Biochemist: What are the two sequences?

Structural biologist: The target, a Fiersviridae coat protein: MPQASNISIDDGQAAPSTHVFTVIKPQNDDSPSEFRDLSRTTRDQQVQITELVTRAKGNSSRDKVKLQITIPILRTDITGTTRVVDWSSVRCDYTIPQSCTDAEKADLFAYAKNLAAHASVEAAVVTSLPQY

The starting minibinder, 87 residues long: SKKDMYKSIVLELIKVFKEAGADEDQVDLVTRVYKENIEDDDDEDDIRMTVKSDFFNGLLLNIIEEDLPGDPKLYNEAMSLLRKLNQ

Predicted structure:
């Protein structure tokens, strides 16, 4: 099993900045791994990534890889107090039959990556409008 | 099942927070996480990723530590539920 390491991801600002998501904990059995951008003060305010890998076992035919990014929305009132008032998120859910070849897994990953980066998906997220 | 256990624990926490008179906006935020990410989800792994996250546990702890210390019975009950949720 590969060792968990920090994850660096650029933000979507006009002048992008790289954010480091520090390993908080690796996965332990069915308890997800956790990575957090520690630039915000408290853990409820921090952008986080969680990952849960579940291997097929017994009669189960499928491995699963679940990923989630949670982005707390903060507001600071006139007294200077910052609170979480909302959140946004994205979830990725990979389901991988045990019969998959390495080539088929590579295609699954590549399609998921390239779809997420596709301009039509970005447009849907930015505008909240479906395509005709 | 474990997913029913998670749902029950979160609902009991919300009930404790309301009984304690915790800040309505913070209780609403926890309630919205439950309704959007837990209540209708049939996948135990999804529910576990939510309930064991530092985001959700942070929201719960903020309420417990800011609003409940004046009621030791409810404080202890909430902390017991939080520990059970994270087993």
């Amino acid at each position: 099993m590969p060792q968990a390491s920090n994850i660096s991801i650029d933000d979507g600002q006009a002048a992008p900045s790289t954010h480091v998501f520090t390993v908080i904990k690796p996965q332990n059995d069915d308890s997800p791994s956790e990575f957090r951008d520690l630039s915000r003060t408290t853990r409820d305010q921090q952008v986080q990534i969680t990952e849960l890998v579940t291997r097929a076992k017994g009669n189960s035919s499928r491995d699963k890889v679940k990923l989630q990014i949670t982005i707390p929305i903060l507001r600071t009132d006139i007294t200077g107090t910052t609170r979480v008032v909302d959140w946004s998120s994205v979830r990725c859910d990979y389901t991988i039959p045990q019969s998959c070849t390495d080539a088929e897994k590579a295609d699954l990953f590549a399609y998921a990556k390239n779809l997420a980066a596709h301009a039509s998906v970005e447009a849907a997220v930015v505008t909240s409008l479906p395509q005709y | 099942s474990k997913k029913d256990m998670y749902k029950s624990i979160v609902l009991e926490l919300i009930k404790v927070f309301k009984e304690a008179g915790a800040d309505e906006d913070q209780v609403d935020l926890v309630t919205r996480v439950y309704k959007e990410n837990i209540e209708d989800d049939d996948d135990e792994d999804d529910i576990r990723m939510t309930v064991k996250s530092d985001f959700f546990n942070g929201l719960l702890l903020n309420i417990i530590e800011e609003d409940l210390p004046g009621d030791p019975k409810l404080y202890n009950e909430a902390m017991s539920l939080l520990r059970k949720l994270n087993q």

Biochemist: And the site?

Structural biologist: Mostly the target's strands. Binder helix 2 lies against target W87, helix 3 brings acidic residues to target K66 and R91, and helix 4 reaches target R43 and D44. All structures and binding outcomes here are computed, not measured.

Biochemist: Tighter or looser binding after D to R at binder position 41?

Structural biologist: Neither, really, as predicted. This loop residue trades a salt bridge with target R91 for like-charge contact, while binder N37 gains a hydrogen bond to R91, perhaps compensating. The starting design stays the parent, the best so far, on which each step builds.

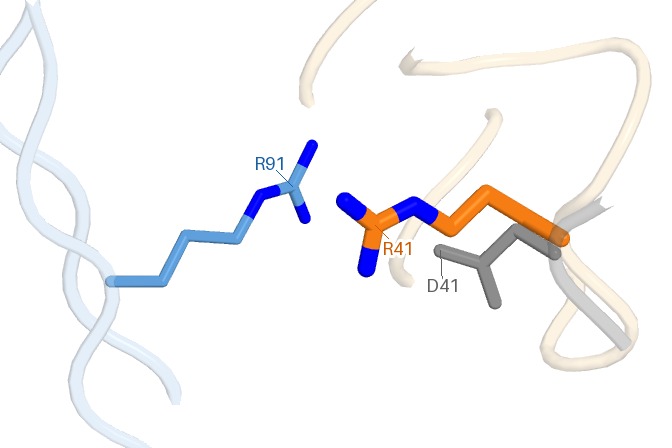
D to R at position 41 beside target R91, with old side chains gray, new ones orange and target residues blue. Only one of the repeated predictions is pictured each time, with dashes for its possible hydrogen bonds; the description keeps to bonds found in a majority of the models.

Biochemist: Briefly: R to D at position 32 with E to L at 36, and binding?

Structural biologist: The pair is predicted to impair it greatly. Both helix 2 residues lay against target W87, and R32 formed a salt bridge with target D86. The variant has no reliable placement, and neither mutation can be singled out.

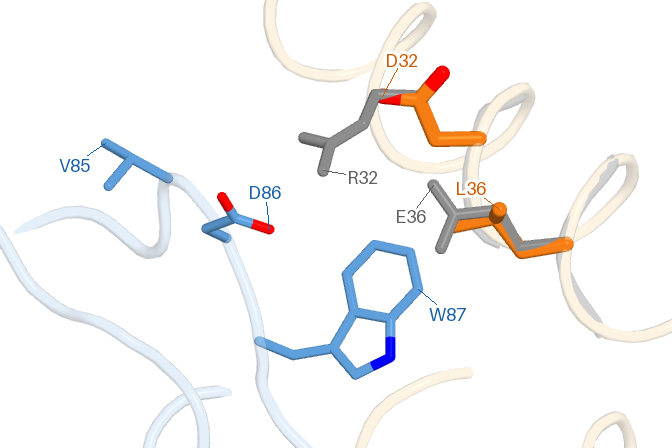
R to D at 32 and E to L at 36, overlaid on the parent's pose, near target D86 and W87.

Biochemist: Quick sanity check on D to A at position 46: gain, loss, or wash?

Structural biologist: A predicted wash. Helix 3 loses this residue's salt bridges to target K66 and R91, but also an acid near target D93, so the effects may cancel.

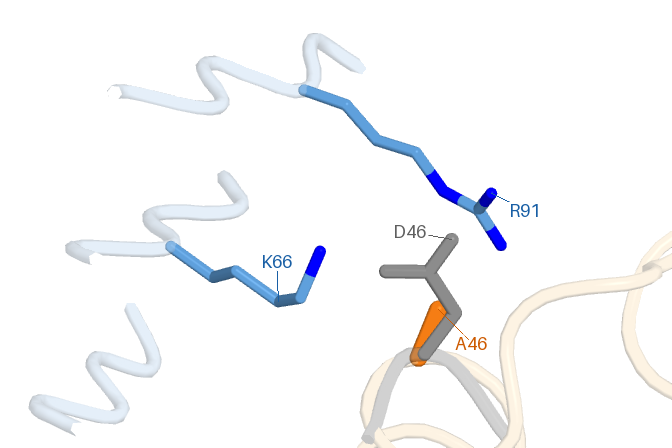
D to A at position 46, with target K66 and R91.

Biochemist: How is the thermodynamic favourability of binding affected by D to E at position 54?

Structural biologist: It goes down in the prediction. In helix 4, D54 pairs with target R36 and R43, despite lying near target E34. Glutamate keeps only the R43 bridge, and its extra length may fit poorly.

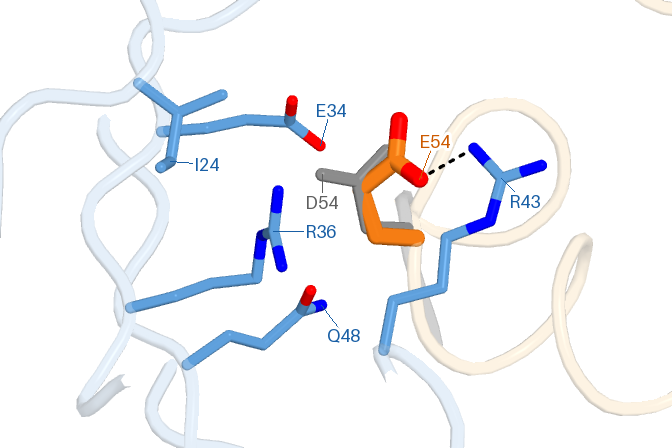
D to E at position 54, with target E34, R36 and R43.

Biochemist: Tighter or looser with that same mutation plus D to H at position 46?

Structural biologist: Neither, by the prediction. H46 gives up the salt bridges but touches target K66 and R91 and hydrogen-bonds to target D93. Since E54 alone scores as a loss, histidine seems to offset it. The parent stays.

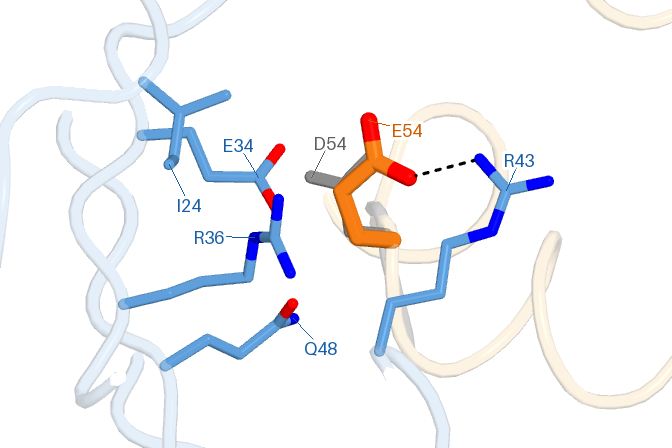
D to E at position 54, with target R36, R43 and Q48.

Biochemist: Briefly: R to M at position 48 with D to K at 54?

Structural biologist: Predicted binding is badly impaired, with no trustworthy arrangement of the complex. Methionine cannot keep R48's salt bridge to target D30, and lysine would face the target's arginines. Either could be responsible.

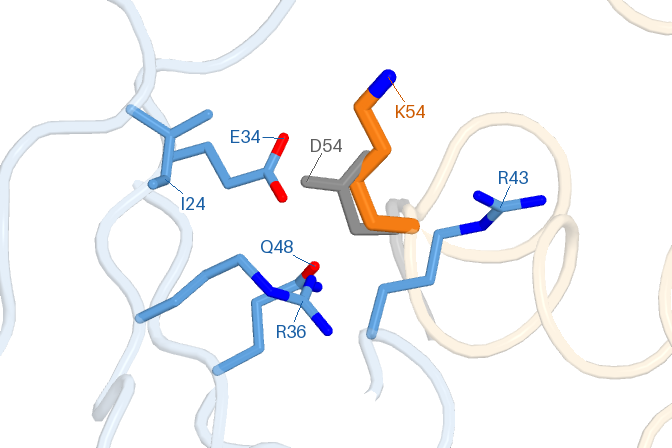
D to K at position 54, with target E34, R36 and R43.

Biochemist: D to Y at position 54: gain, loss, or wash?

Structural biologist: A predicted loss. Tyrosine hydrogen-bonds to target R36 and R43, but offers no charge pairing and loses the backbone hydrogen bond to target E34. Its bulk may be unwelcome.

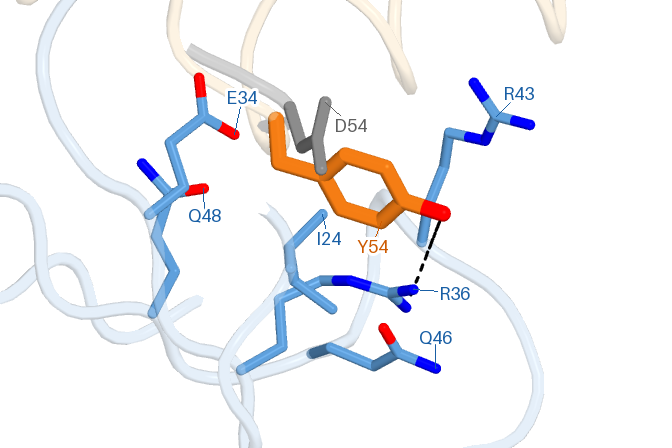
D to Y at position 54, with target R36, R43 and Q48.

Biochemist: How does favourability respond to E to R at position 36 with D to L at 54?

Structural biologist: It is expected to fall. Binder R36 stays against target W87 and adds a salt bridge to target D86. L54 touches target I24, E34 and R36 but loses its polar bonds. I suspect the leucine, though it isn't isolated.

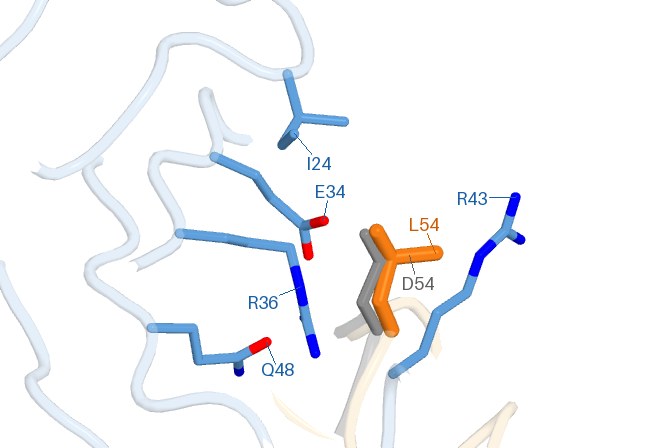
D to L at position 54, with target I24, E34 and R36.

Biochemist: Tighter or looser after R to V at position 32?

Structural biologist: Far looser, as modelled, with no dependable pose. Short, branched valine cannot replace the salt bridge to target D86, and may cover target W87 poorly or weaken the helix.

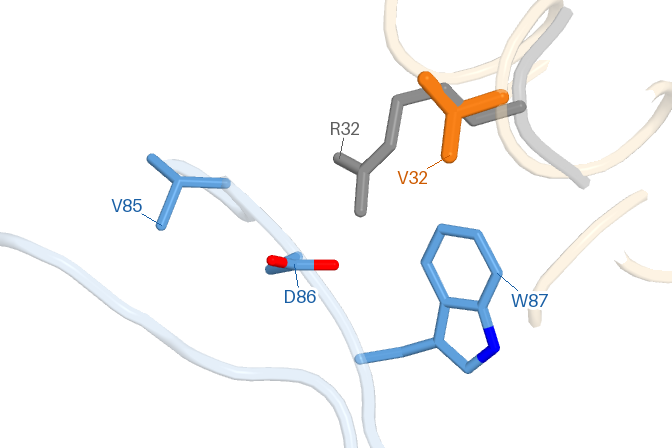
R to V at position 32, with target V85, D86 and W87.

Biochemist: Briefly: D to G at position 54 and binding?

Structural biologist: It improves predicted binding and becomes the parent. The salt bridges go, but the backbone hydrogen-bonds to target E34 and Q48, and binder L59 meets target D44. Having no side chain may let the helix settle closer, without an acid beside E34.

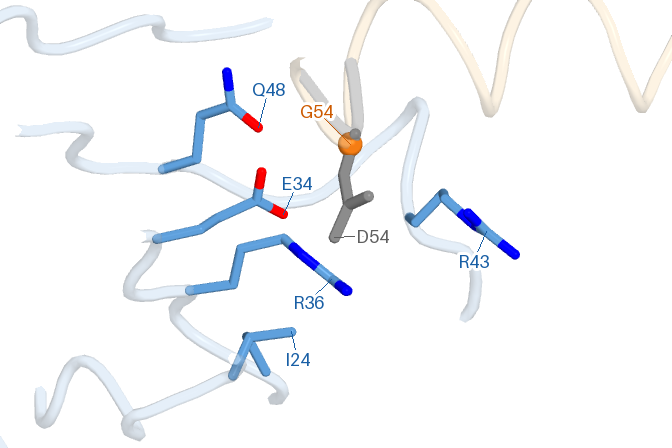
D to G at position 54, with target E34 and Q48.

Biochemist: Sanity check on Q to F at position 26 with L to F at 29?

Structural biologist: A computed loss. Position 26 only grazes target R83 either way. F29 extends leucine's contacts with target V84 and W87 to V85 and D86, but binder L59 loses V84. The larger ring may crowd that patch.

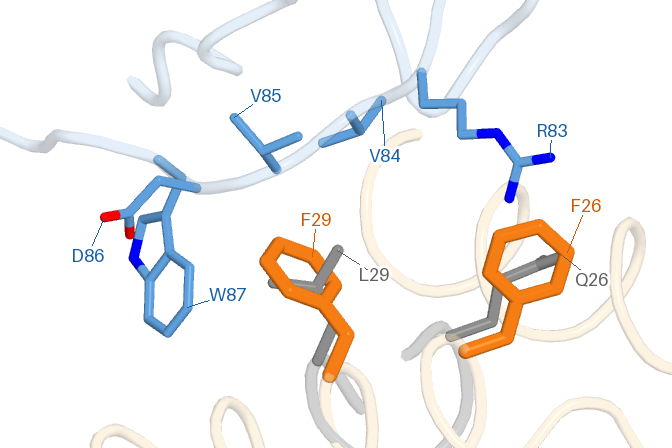
Q to F at 26 and L to F at 29, with target R83, V84 and W87.

Biochemist: How is favourability affected by E to D at position 36 with D to K at 45?

Structural biologist: It drops sharply in the prediction. D36 still touches target W87, and K45 still lies against target L52 and K66, adding target T54. Lysine beside lysine may repel, but the mutations aren't separated.

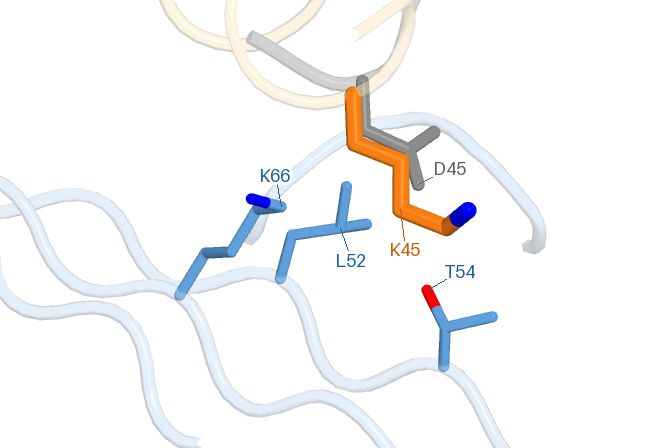
D to K at position 45, with target L52, T54 and K66.

Biochemist: Tighter or looser after N to E at position 37 with D to R at 41?

Structural biologist: Predicted tighter, and both mutations enter the parent. N37 only brushed target W87 and R91, whereas E37 hydrogen-bonds to W87 and forms a salt bridge with R91. R41 again sits against R91. It was neutral alone in the earlier parent, which points to E37 or the combination.

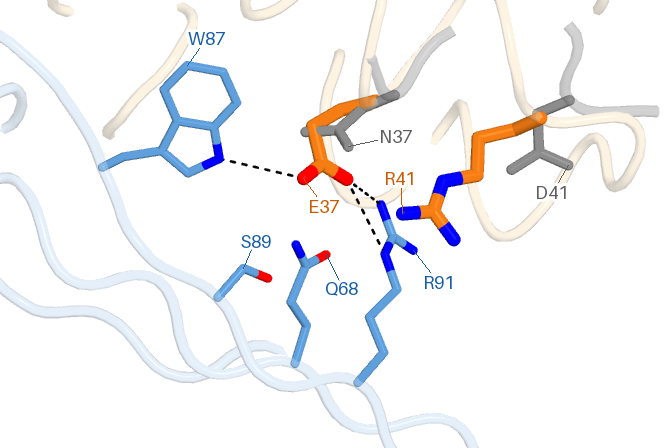
N to E at 37 and D to R at 41, with target W87 and R91.

Biochemist: Briefly: D to N at position 46?

Structural biologist: It severely impairs modelled binding. Salt bridges to target K66 and R91 give way to a hydrogen bond with K66. Alanine lost those bridges harmlessly in an earlier parent, so the contacts alone don't explain this.

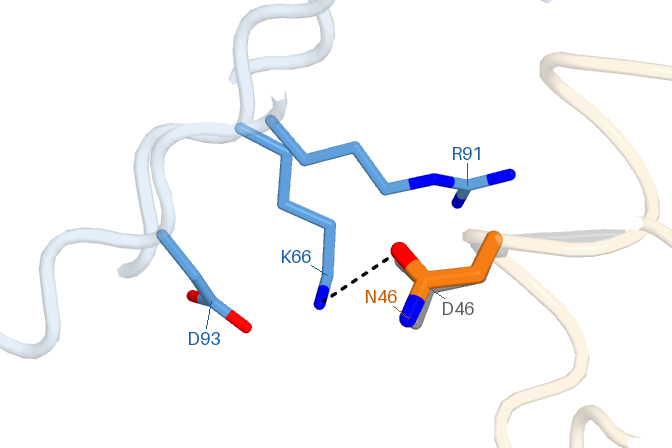
D to N at position 46, with target K66, R91 and D93.

Biochemist: E to D at position 37 with G to Y at 58: gain, loss, or wash?

Structural biologist: A predicted loss. The shorter D37 keeps target R91 but loses target W87. In helix 4, Y58 hydrogen-bonds to target R43 and touches D44, while binder F55 and L59 lose D44. Short reach or crowding could be the cause.

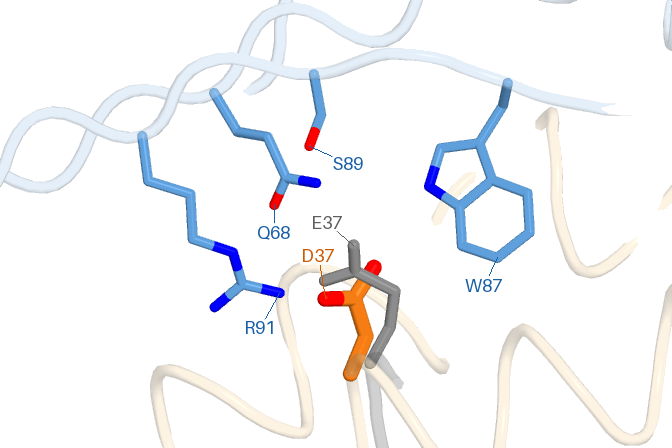
E to D at position 37, with target W87 and R91.

Biochemist: How is favourability affected by R to D at position 32 alone?

Structural biologist: It is essentially unaffected in the prediction. D32 keeps contact with target W87 but loses the bonds to target D86 and the V85 backbone. Perhaps this parent's newer contacts make arginine dispensable. R32 stays.

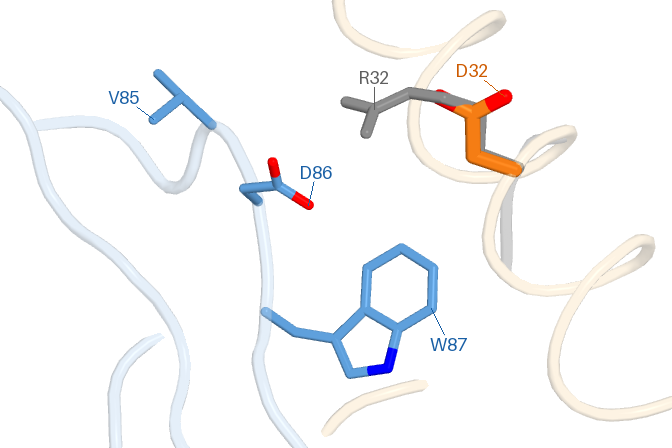
R to D at position 32, with target V85, D86 and W87.

Biochemist: Tighter or looser after T to V at position 50 with G to S at 58?

Structural biologist: Tighter, as predicted, and both are kept. V50 gives up threonine's hydrogen bond to target R91, while binder E37 gains bonds to target Q68 and S89. Where glycine only skimmed target R43 and D44, S58 rests against them and hydrogen-bonds to the D44 backbone. Credit can't be divided.

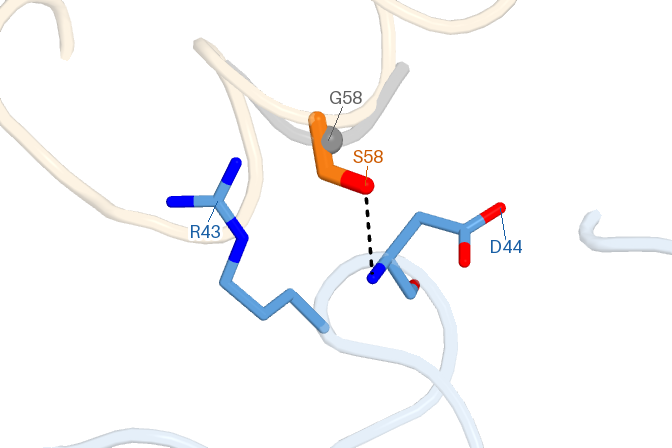
G to S at position 58, with target R43 and D44.

Biochemist: Which design comes out best overall?

Structural biologist: That one, with E37, R41, V50, G54 and S58. Its interface is confidently modelled, and its predicted binding is far better than the start's: SKKDMYKSIVLELIKVFKEAGADEDQVDLVTRVYKEEIEDRDDEDDIRMVVKSGFFNSLLLNIIEEDLPGDPKLYNEAMSLLRKLNQ

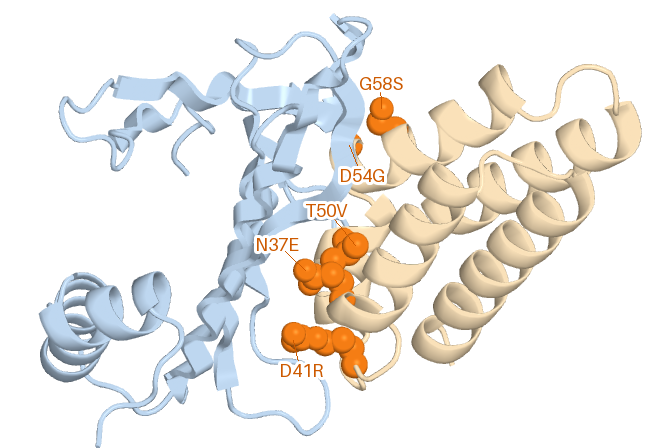
The final complex, with the target pale blue, the binder pale orange and side chains that differ from the start as orange spheres.

Biochemist: So what does this target want?

Structural biologist: The predictions favor covering target W87 with binder L29, R32, V33, E36 and F55, with M49 lying across the neighbouring strands. They favor a glutamate at 37 reaching target W87 and R91, acids at 43, 45 and 46 near target K66, and R48 paired with target D30. Helix 4 does best with glycine at 54 and, alongside V50, a small polar serine at 58.

They disfavor larger side chains at 54, valine at 32 and asparagine at 46. Lysine at 45, aromatics at 29 or 58 and a shorter acid at 37 are also suspect, though each appears only with another mutation.